The chemical problem at this site is how to cover a hydrophobic patch, lying between a helix and a β-sheet, while also satisfying the mostly positive charges around its rim. The target is a Roadblock/LAMTOR2 domain-containing protein from the Hyaloscypha hepaticicola/Rhizoscyphus ericae species complex, and its partner is an 88-residue minibinder. All structures and binding outcomes here are computed, and none is measured.

Target sequence: MQNSSSNFSQTLERLSSKPGVIASLVIDRSSNALLKSTGSFTFWNASTSTSTPTPAGNASSTNGIVPETSTADSGTSFATTILGYVASTSGLVRHMDSEDDLKLLRVRTKKHEIVIVPDPKFIFVVVHEVSA

Starting binder: QLSLSEAFVSFLQEFEDRIENDEDAEEVLEEFEEFLGDDFEELMDKIEELEEGGEEGLDSEEIEELRMLYLIAKVYFILFEDEIERRQ

In silico complex, binder last:
């Protein structure tokens, strides 16, 4: 199943092995699903599980509302967040020109750069180090 | 007998090798950009339209793979561009 029948998977692995590349993702826009990911997502805090200092808070009493943390779901959390920003930024672009579309979104921070390449079917994302 | 996906990957690897080993990396990058040009993106969109109408099954997975490979190649272009700037 995970045979070399996928040229994409091999190319993705090669990209992920390049110096400075930390992580990559492919997101399916129709299902909002993370199709593939590589690398490490330790840069991403899935902090939705961090309790707020609200002493009177009623924590979810049913597990169906807030799933317990699965240990390697940082990639899924990151992908969900990226989808939100792509949707918001795409809306900005269309408000400027309804015949235009978001082609590239780059977010540079002190330590990282996130390169987001959306198209109608997929979003490809790479996180790489800023030379530090 | 290379599939389209294998041919695309072969071109991508060739550009990568030339960028890493070629003193004329800026010219190689321009060739890469032409390869990824708007005409290729438009061709992929047309192929997707034909897949939608025809439902051939045989080509639908390869078309999807080609589209994803195209997205990876765009990121490669960005990373190569950044690397060339750092060499200055």
């Amino acid at each position: 199943m995970q045979n070399s029948s996928s040229n994409f998977s091999q190319t993705l692995e090669r990209l992920s092995s390049k110096p400075g590349v930390i992580a990559s993702l492919v997101i399916d826009r129709s299902s909002n699903a993370l199709l593939k990911s590589t690398g490490s997502f330790t840069f991403w805090n899935a902090s939705t599980s961090t309790s707020t200092p609200t002493p009177a808070g009623n924590a979810s009493s049913t597990n169906g509302i807030v799933p317990e943390t699965s240990t390697a779901d940082s990639g899924t959390s990151f992908a969900t967040t990226i989808l939100g920003y792509v949707a918001s930024t795409s809306g900005l672009v269309r408000h400027m020109d309804s015949e235009d579309d978001l082609k590239l979104l780059r977010v540079r921070t002190k330590k990282h750069e996130i390169v987001i390449v959306p198209d109608p079917k997929f979003i490809f994302v790479v996180v790489h180090e800023v030379s530090a | 007998q290379l599939s389209l996906s294998e041919a695309f990957v072969s071109f991508l690897q060739e550009f990568e090798d030339r960028i890493e080993n070629d003193e004329d990396a800026e010219e190689v990058l321009e060739e890469f950009e032409e390869f990824l040009g708007d005409d290729f993106e438009e061709l992929m969109d047309k192929i997707e339209e034909l897949e939608e109408g025809g439902e051939e099954g045989l080509d639908s997975e390869e078309i999807e793979e080609l589209r994803m490979l195209y997205l990876i190649a765009k990121v490669y272009f960005i990373l190569f561009e950044d690397e060339i700037e750092r060499r200055q």

The binder lays helix 4 across the patch, while its helix 1 runs beside the target's helix. Each design mutates the template, meaning the best binder so far. Residues belong to the binder unless marked as the target's.

## Design 1: both helices and the N-terminus

With Ser3→Trp, Gln13→Glu, Glu64→Gln and Leu71→Thr, this binder is predicted to bind more weakly than the template. Positions 13 and 64 keep their partners, and Trp3 finds none. Leu71 lies against target Asp119, Phe122 and Phe124, whereas threonine reaches only target Val117 and Phe124. A shorter, polar side chain plausibly covers this aromatic surface less well, though the other mutations may contribute.

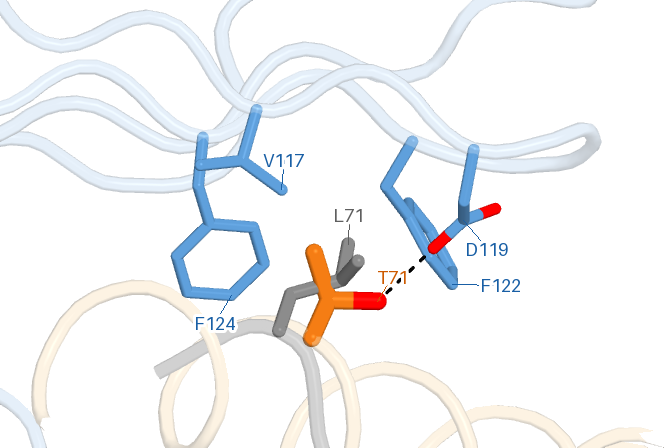
Leu71→Thr, with the old side chain in gray, the new one in orange, and target Val117, Asp119, Phe122 and Phe124 in blue. Each close-up shows one of several predicted models, with close polar atoms joined by dashes; the description keeps to bonds found in a majority of the models.

## Design 2: positions 67 and 76

Introduced together, Arg67→Trp and Tyr76→His are a large setback for predicted binding. Tryptophan cannot replace the arginine's salt bridge to target Asp119. Histidine still touches target Leu15, but loses the tyrosine's hydrogen bond to that residue's backbone and its contact with target Lys18. Helix 4 thus gives up polar links on both sides of the patch.

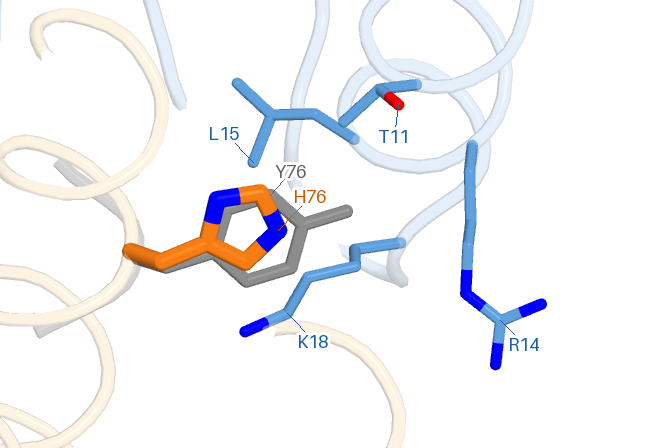
Tyr76→His beside target Thr11, Arg14, Leu15 and Lys18.

## Design 3: along helix 4

Versus the template, the variant with Glu61→Ala, Met68→Leu, Val75→Ala and Ile78→Val is predicted to be the stronger binder. Leu68 keeps the methionine's partners, target Phe8 and Phe122, and Ala61 has no lasting contact. Ala75 stays on target Phe124 but leaves target Val126. Val78 holds target Leu104 and Val115 and adds target Arg106.

Nearby, Glu81 gains a salt bridge to target Arg106, and Asp82 a hydrogen bond to target His128. Smaller side chains may let the helix settle against the sheet, but no single mutation can take the credit. All four enter the template.

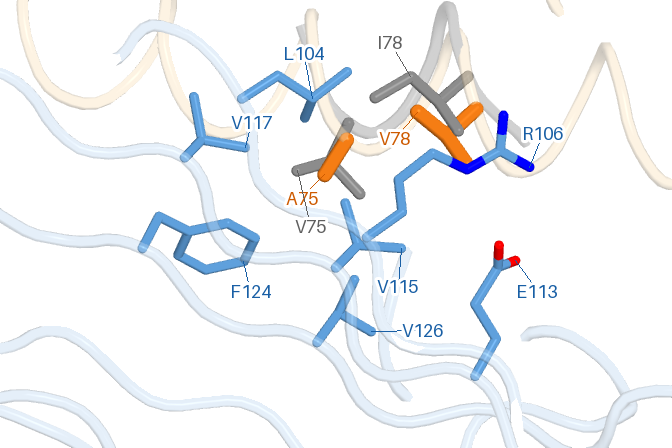
Val75→Ala and Ile78→Val with target residues including Leu104, Arg106, Val115, Phe124 and Val126.

## Design 4: two glutamates in helix 1

It would seem that Glu6→Gln and Glu20→Asp leave predicted affinity about where it was. Position 6 only grazes target Asn7 either way. The shorter Asp20 loses the salt bridge to target Lys18, which suggests that this rim pairing is dispensable. The template stays as it is.

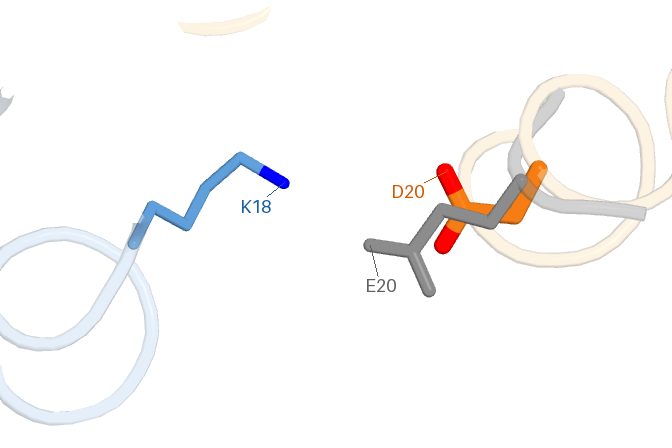
Glu20→Asp near target Lys18.

## Design 5: positions 9, 67, 68 and 79

Carrying Val9→Ala, Arg67→Lys, Leu68→Ile and Leu79→Tyr, this binder is expected to bind about as strongly as the template. Ile68 keeps both phenylalanine partners and adds target Val26. Tyr79 trades target Leu15 for target Lys18 and Val21, and hydrogen-bonds to the backbone of target Pro19. However, Ala9 and Lys67 only brush the surface, and the salt bridge to target Asp119 goes. Gains and losses may cancel, and nothing is carried forward.

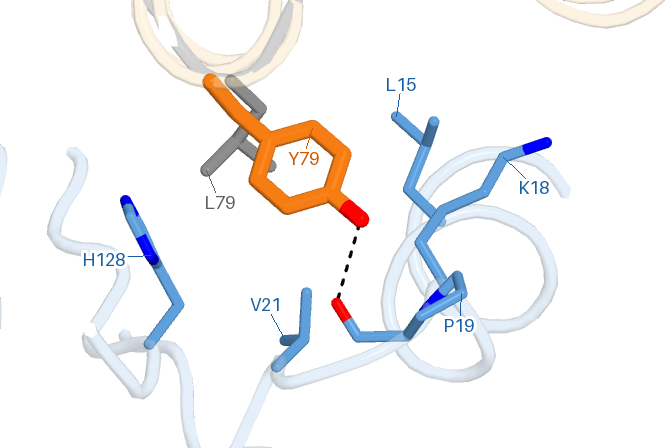
Leu79→Tyr among target Leu15, Lys18, Pro19, Val21 and His128.

## Design 6: polarity in helix 4

In combination, Glu64→Arg, Leu69→Ala, Leu71→His and Val78→Glu are a major setback for modelled binding. No reliable complex emerges, so only the old contacts can guide us. Leu69 covers target Phe8 and Thr11, Leu71 the sheet's phenylalanines, and Val78 target Leu104 and Val115. Trimming one and making the others polar probably removes much of the reward for burying this surface.

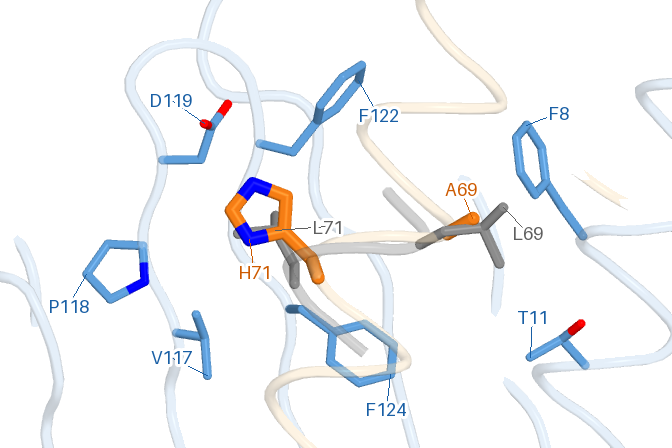
Leu71→His and Leu69→Ala with target residues including Phe8, Thr11, Val117, Phe122 and Phe124.

## Design 7: positions 20, 68, 72 and 86

Against the template, the variant with Glu20→Asn, Leu68→Ala, Ile72→Val and Arg86→His is computed to be the weaker binder. Ile72 reaches target Phe8, Thr11, Leu12, Leu15 and Phe124, but valine keeps only the phenylalanines. Ala68 retains its partners with less surface to offer, and Asn20 lets go of target Lys18. New links from His86 to target Ser131 and from Glu83 to target Lys18 apparently cannot offset the thinner central packing.

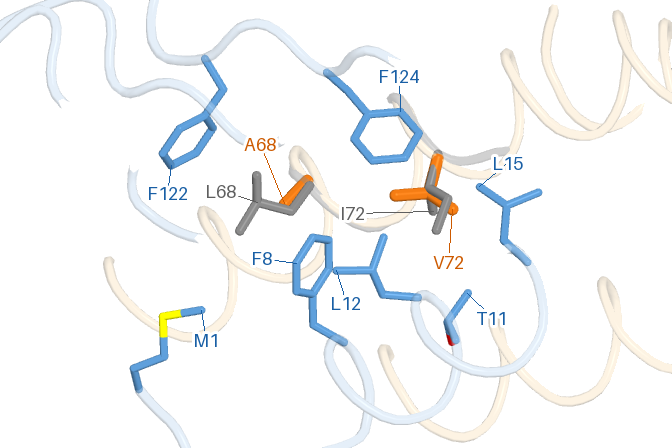
Ile72→Val and Leu68→Ala with target residues including Phe8, Thr11, Leu12, Leu15, Phe122 and Phe124.

## Design 8: positions 20, 65, 78 and 79

Glu20→Arg, Glu65→Thr, Val78→Asn and Leu79→His appear to leave modelled affinity far lower. The binder docks differently. Glu65 hydrogen-bonds to the backbone of target Asn7 and Phe8 in the template, whereas Thr65 ends up on target Val117. His79 moves to target Thr38, and Arg20 and Asn78 have no stable partners. Losing backbone bonds and hydrophobic contacts together may be what displaces the helix.

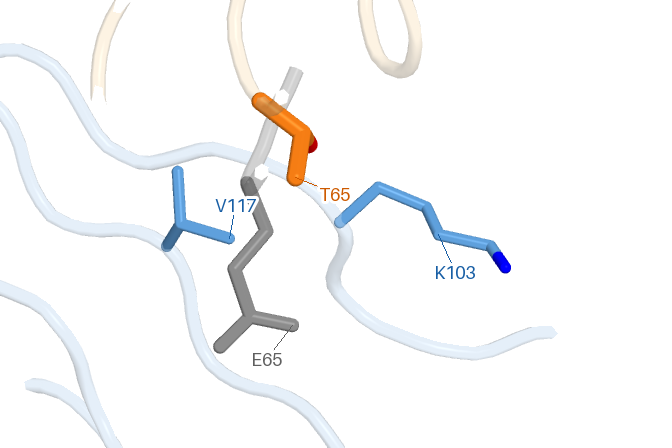
Glu65→Thr near target Lys103 and Val117, with the old binder laid onto the new pose.

## Design 9: positions 9, 13, 65 and 82

With Val9→Met, Gln13→Glu, Glu65→Tyr and Asp82→Gln, this binder is predicted to bind much more weakly than the template. Tyr65 rests against target Ser4 and Phe8 without the glutamate's backbone hydrogen bonds. Gln82 keeps the bond to target His128 but, being neutral, forfeits salt bridges to target Arg106 and Arg108. Met9 shifts to target Thr11, and Glu13 loosens from target Arg14. The lost carboxylates toward either end of helix 4 are the likeliest cause.

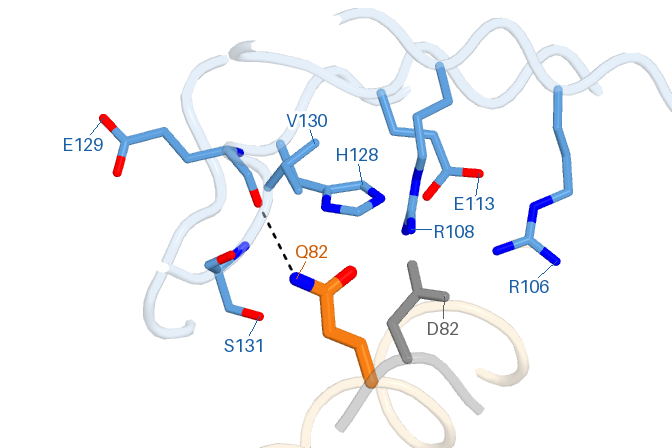
Asp82→Gln with target residues including Arg106, Arg108, Glu113 and His128.

## Design 10: positions 13, 65, 67 and 76

Introduced into the template, Gln13→Met, Glu65→Arg, Arg67→Ile and Tyr76→Trp are a severe setback for predicted binding. The binder cannot be placed with confidence, so its new contacts are unknown. Arginine should suit the start of the target's helix poorly, since exposed backbone NH groups favor an acceptor. Isoleucine cannot form a salt bridge, and tryptophan lacks tyrosine's hydroxyl.

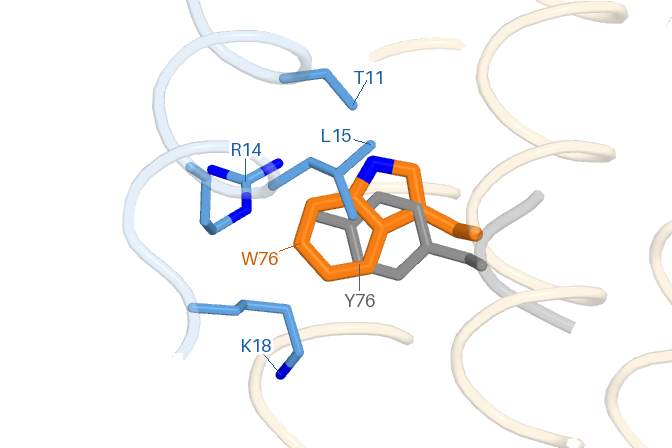
Tyr76→Trp beside target Thr11, Arg14, Leu15 and Lys18, with the variant laid onto the template's pose.

## Design 11: early in helix 1

Versus the template, the variant with Glu6→Gln and Ser10→Glu is expected to be the stronger binder. Local contacts do not explain this: Gln6 still just skims target Asn7, and position 10 has no steady partner before or after. Elsewhere, loop residue Asp39 gains a salt bridge to target Lys103. Since Glu6→Gln also appears in the neutral design 4, Glu10 may be helping indirectly, but it is never tested alone. Both mutations join the template.

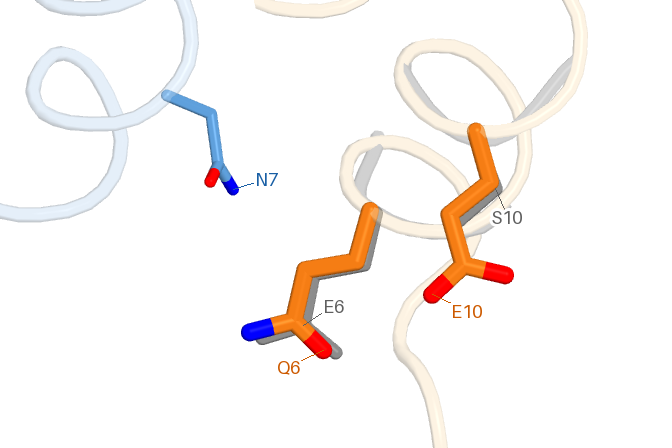
Glu6→Gln and Ser10→Glu with target Asn7.

## Design 12: both ends of helix 4

It would seem that Glu64→Leu, Glu65→His, Glu81→Arg and Glu85→Asp leave computed affinity much lower. Leu64 stays on target Phe122, and Asp85 has no regular contact. His65 hydrogen-bonds to target Ser4 instead of the backbone of target Asn7 and Phe8, and Arg81 loses the salt bridge to target Arg106. Making the binder more positive probably also works against it along this basic rim.

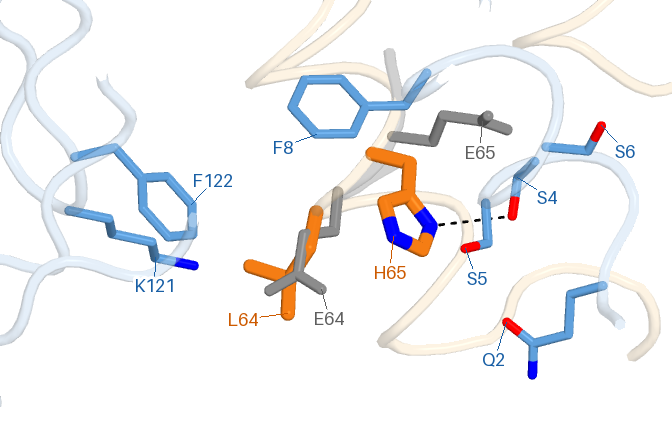
Glu65→His and Glu64→Leu with target residues including Ser4, Ser5, Phe8 and Phe122.

## Design 13: two leucines

Given Leu68→Ala and Leu71→Ile, this binder is modelled as binding far more weakly than the template. Ala68 keeps target Phe8 but no longer reaches target Met1 or Phe122, and the salt bridges from Arg67 and Asp39 disappear. Ile71 has the same partners as leucine. As in design 7, alanine may underfill position 68, although isoleucine's β-branch could also fit the helix less well.

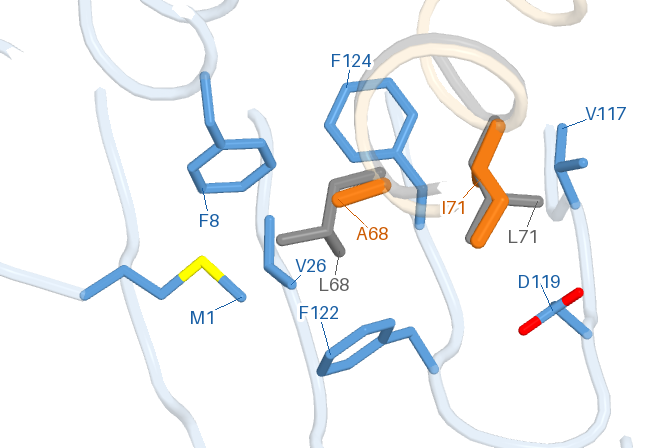
Leu71→Ile and Leu68→Ala with target residues including Met1, Phe8, Val117, Phe122 and Phe124.

## Design 14: positions 68 and 75

As a pair, Leu68→Met and Ala75→Leu are a large setback for expected binding. Met68, the starting residue, touches target Phe8, Phe122 and Phe124. Where Ala75 meets only target Phe124, leucine adds target Leu15, Val115, Val117 and Val126. Yet Arg67 loses packing against target Asp119 and Phe122, and Asp39 loses its salt bridge. Bulk at 75 may prop the helix up, so extra contacts need not mean a better fit.

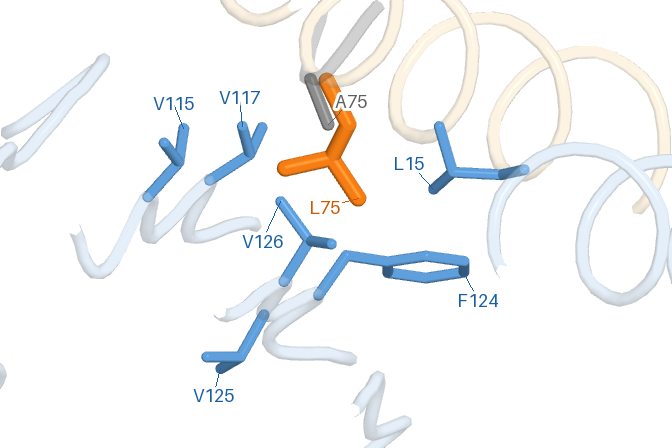
Ala75→Leu with target residues including Leu15, Val115, Val117, Phe124 and Val126.

## Design 15: positions 20, 67, 68 and 71

Compared with the template, the variant with Glu20→Gln, Arg67→Tyr, Leu68→Arg and Leu71→Ile is predicted to be much the weaker binder. There is no trustworthy pose to inspect. Arg68 would bring a charge to where leucine sits against target Phe8 and Phe122, probably at a high desolvation cost. The mutations at 20 and 67 also remove the charges that pair with target Lys18 and Asp119.

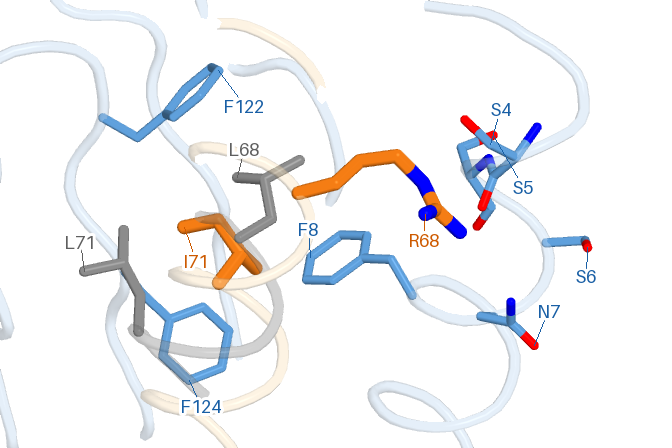
Leu71→Ile and Leu68→Arg near target Phe8, Phe122 and Phe124, with the variant laid onto the template's pose.

## Design 16: positions 20 and 76

Glu20→Asp and Tyr76→Leu appear to leave predicted affinity lower. Leu76 still contacts target Leu15 and Lys18 but cannot hydrogen-bond to the former's backbone. The salt bridges from positions 20 and 39 also go. Because Asp20 is tolerated in design 4, losing the tyrosine is the more likely cause.

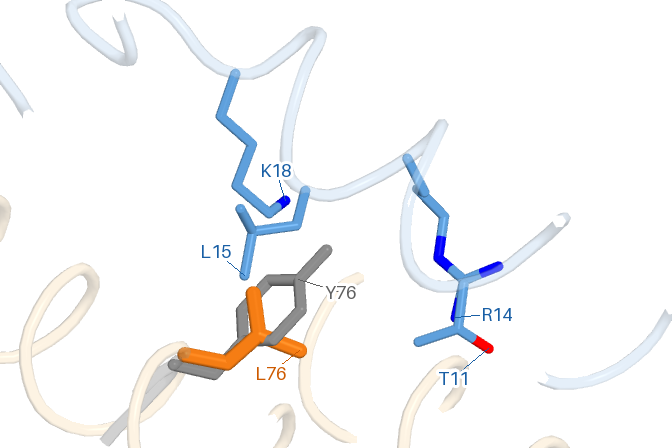
Tyr76→Leu beside target Thr11, Arg14, Leu15 and Lys18.

## What this target wants

The best binder is design 11, predicted to bind far better than the start, with a confidently modelled interface. It carries Glu6→Gln, Ser10→Glu, Glu61→Ala, Met68→Leu, Val75→Ala and Ile78→Val.

Final binder: QLSLSQAFVEFLQEFEDRIENDEDAEEVLEEFEEFLGDDFEELMDKIEELEEGGEEGLDSAEIEELRLLYLIAKAYFVLFEDEIERRQ

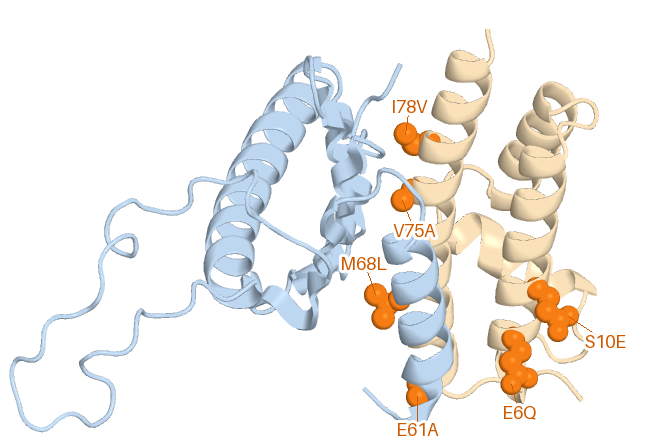
The final complex, with the target in pale blue, the binder in pale orange and side chains that differ from the start as orange spheres.

Every design changes several residues, so preferences at single positions are inferences. The predictions favor a hydrophobic face on helix 4: leucine-sized side chains at 68, 69, 71 and 72 over target Phe8, Phe122 and Phe124, followed by the smaller Ala75 and Val78 against the sheet.

Around that face, they favor Glu65 and Tyr76 for hydrogen bonds to the target's backbone, and acids at 81 and 82 for its arginines. Position 67 does best with arginine, though lysine seems tolerable. On helix 1, Gln6 with Glu10 is favored for unclear reasons, while the salt bridge from 20 looks optional.

The predictions argue against polar or undersized residues in the central patch, bulk at 75, replacing Glu65 or Tyr76, and removing the acids that face the target's basic rim.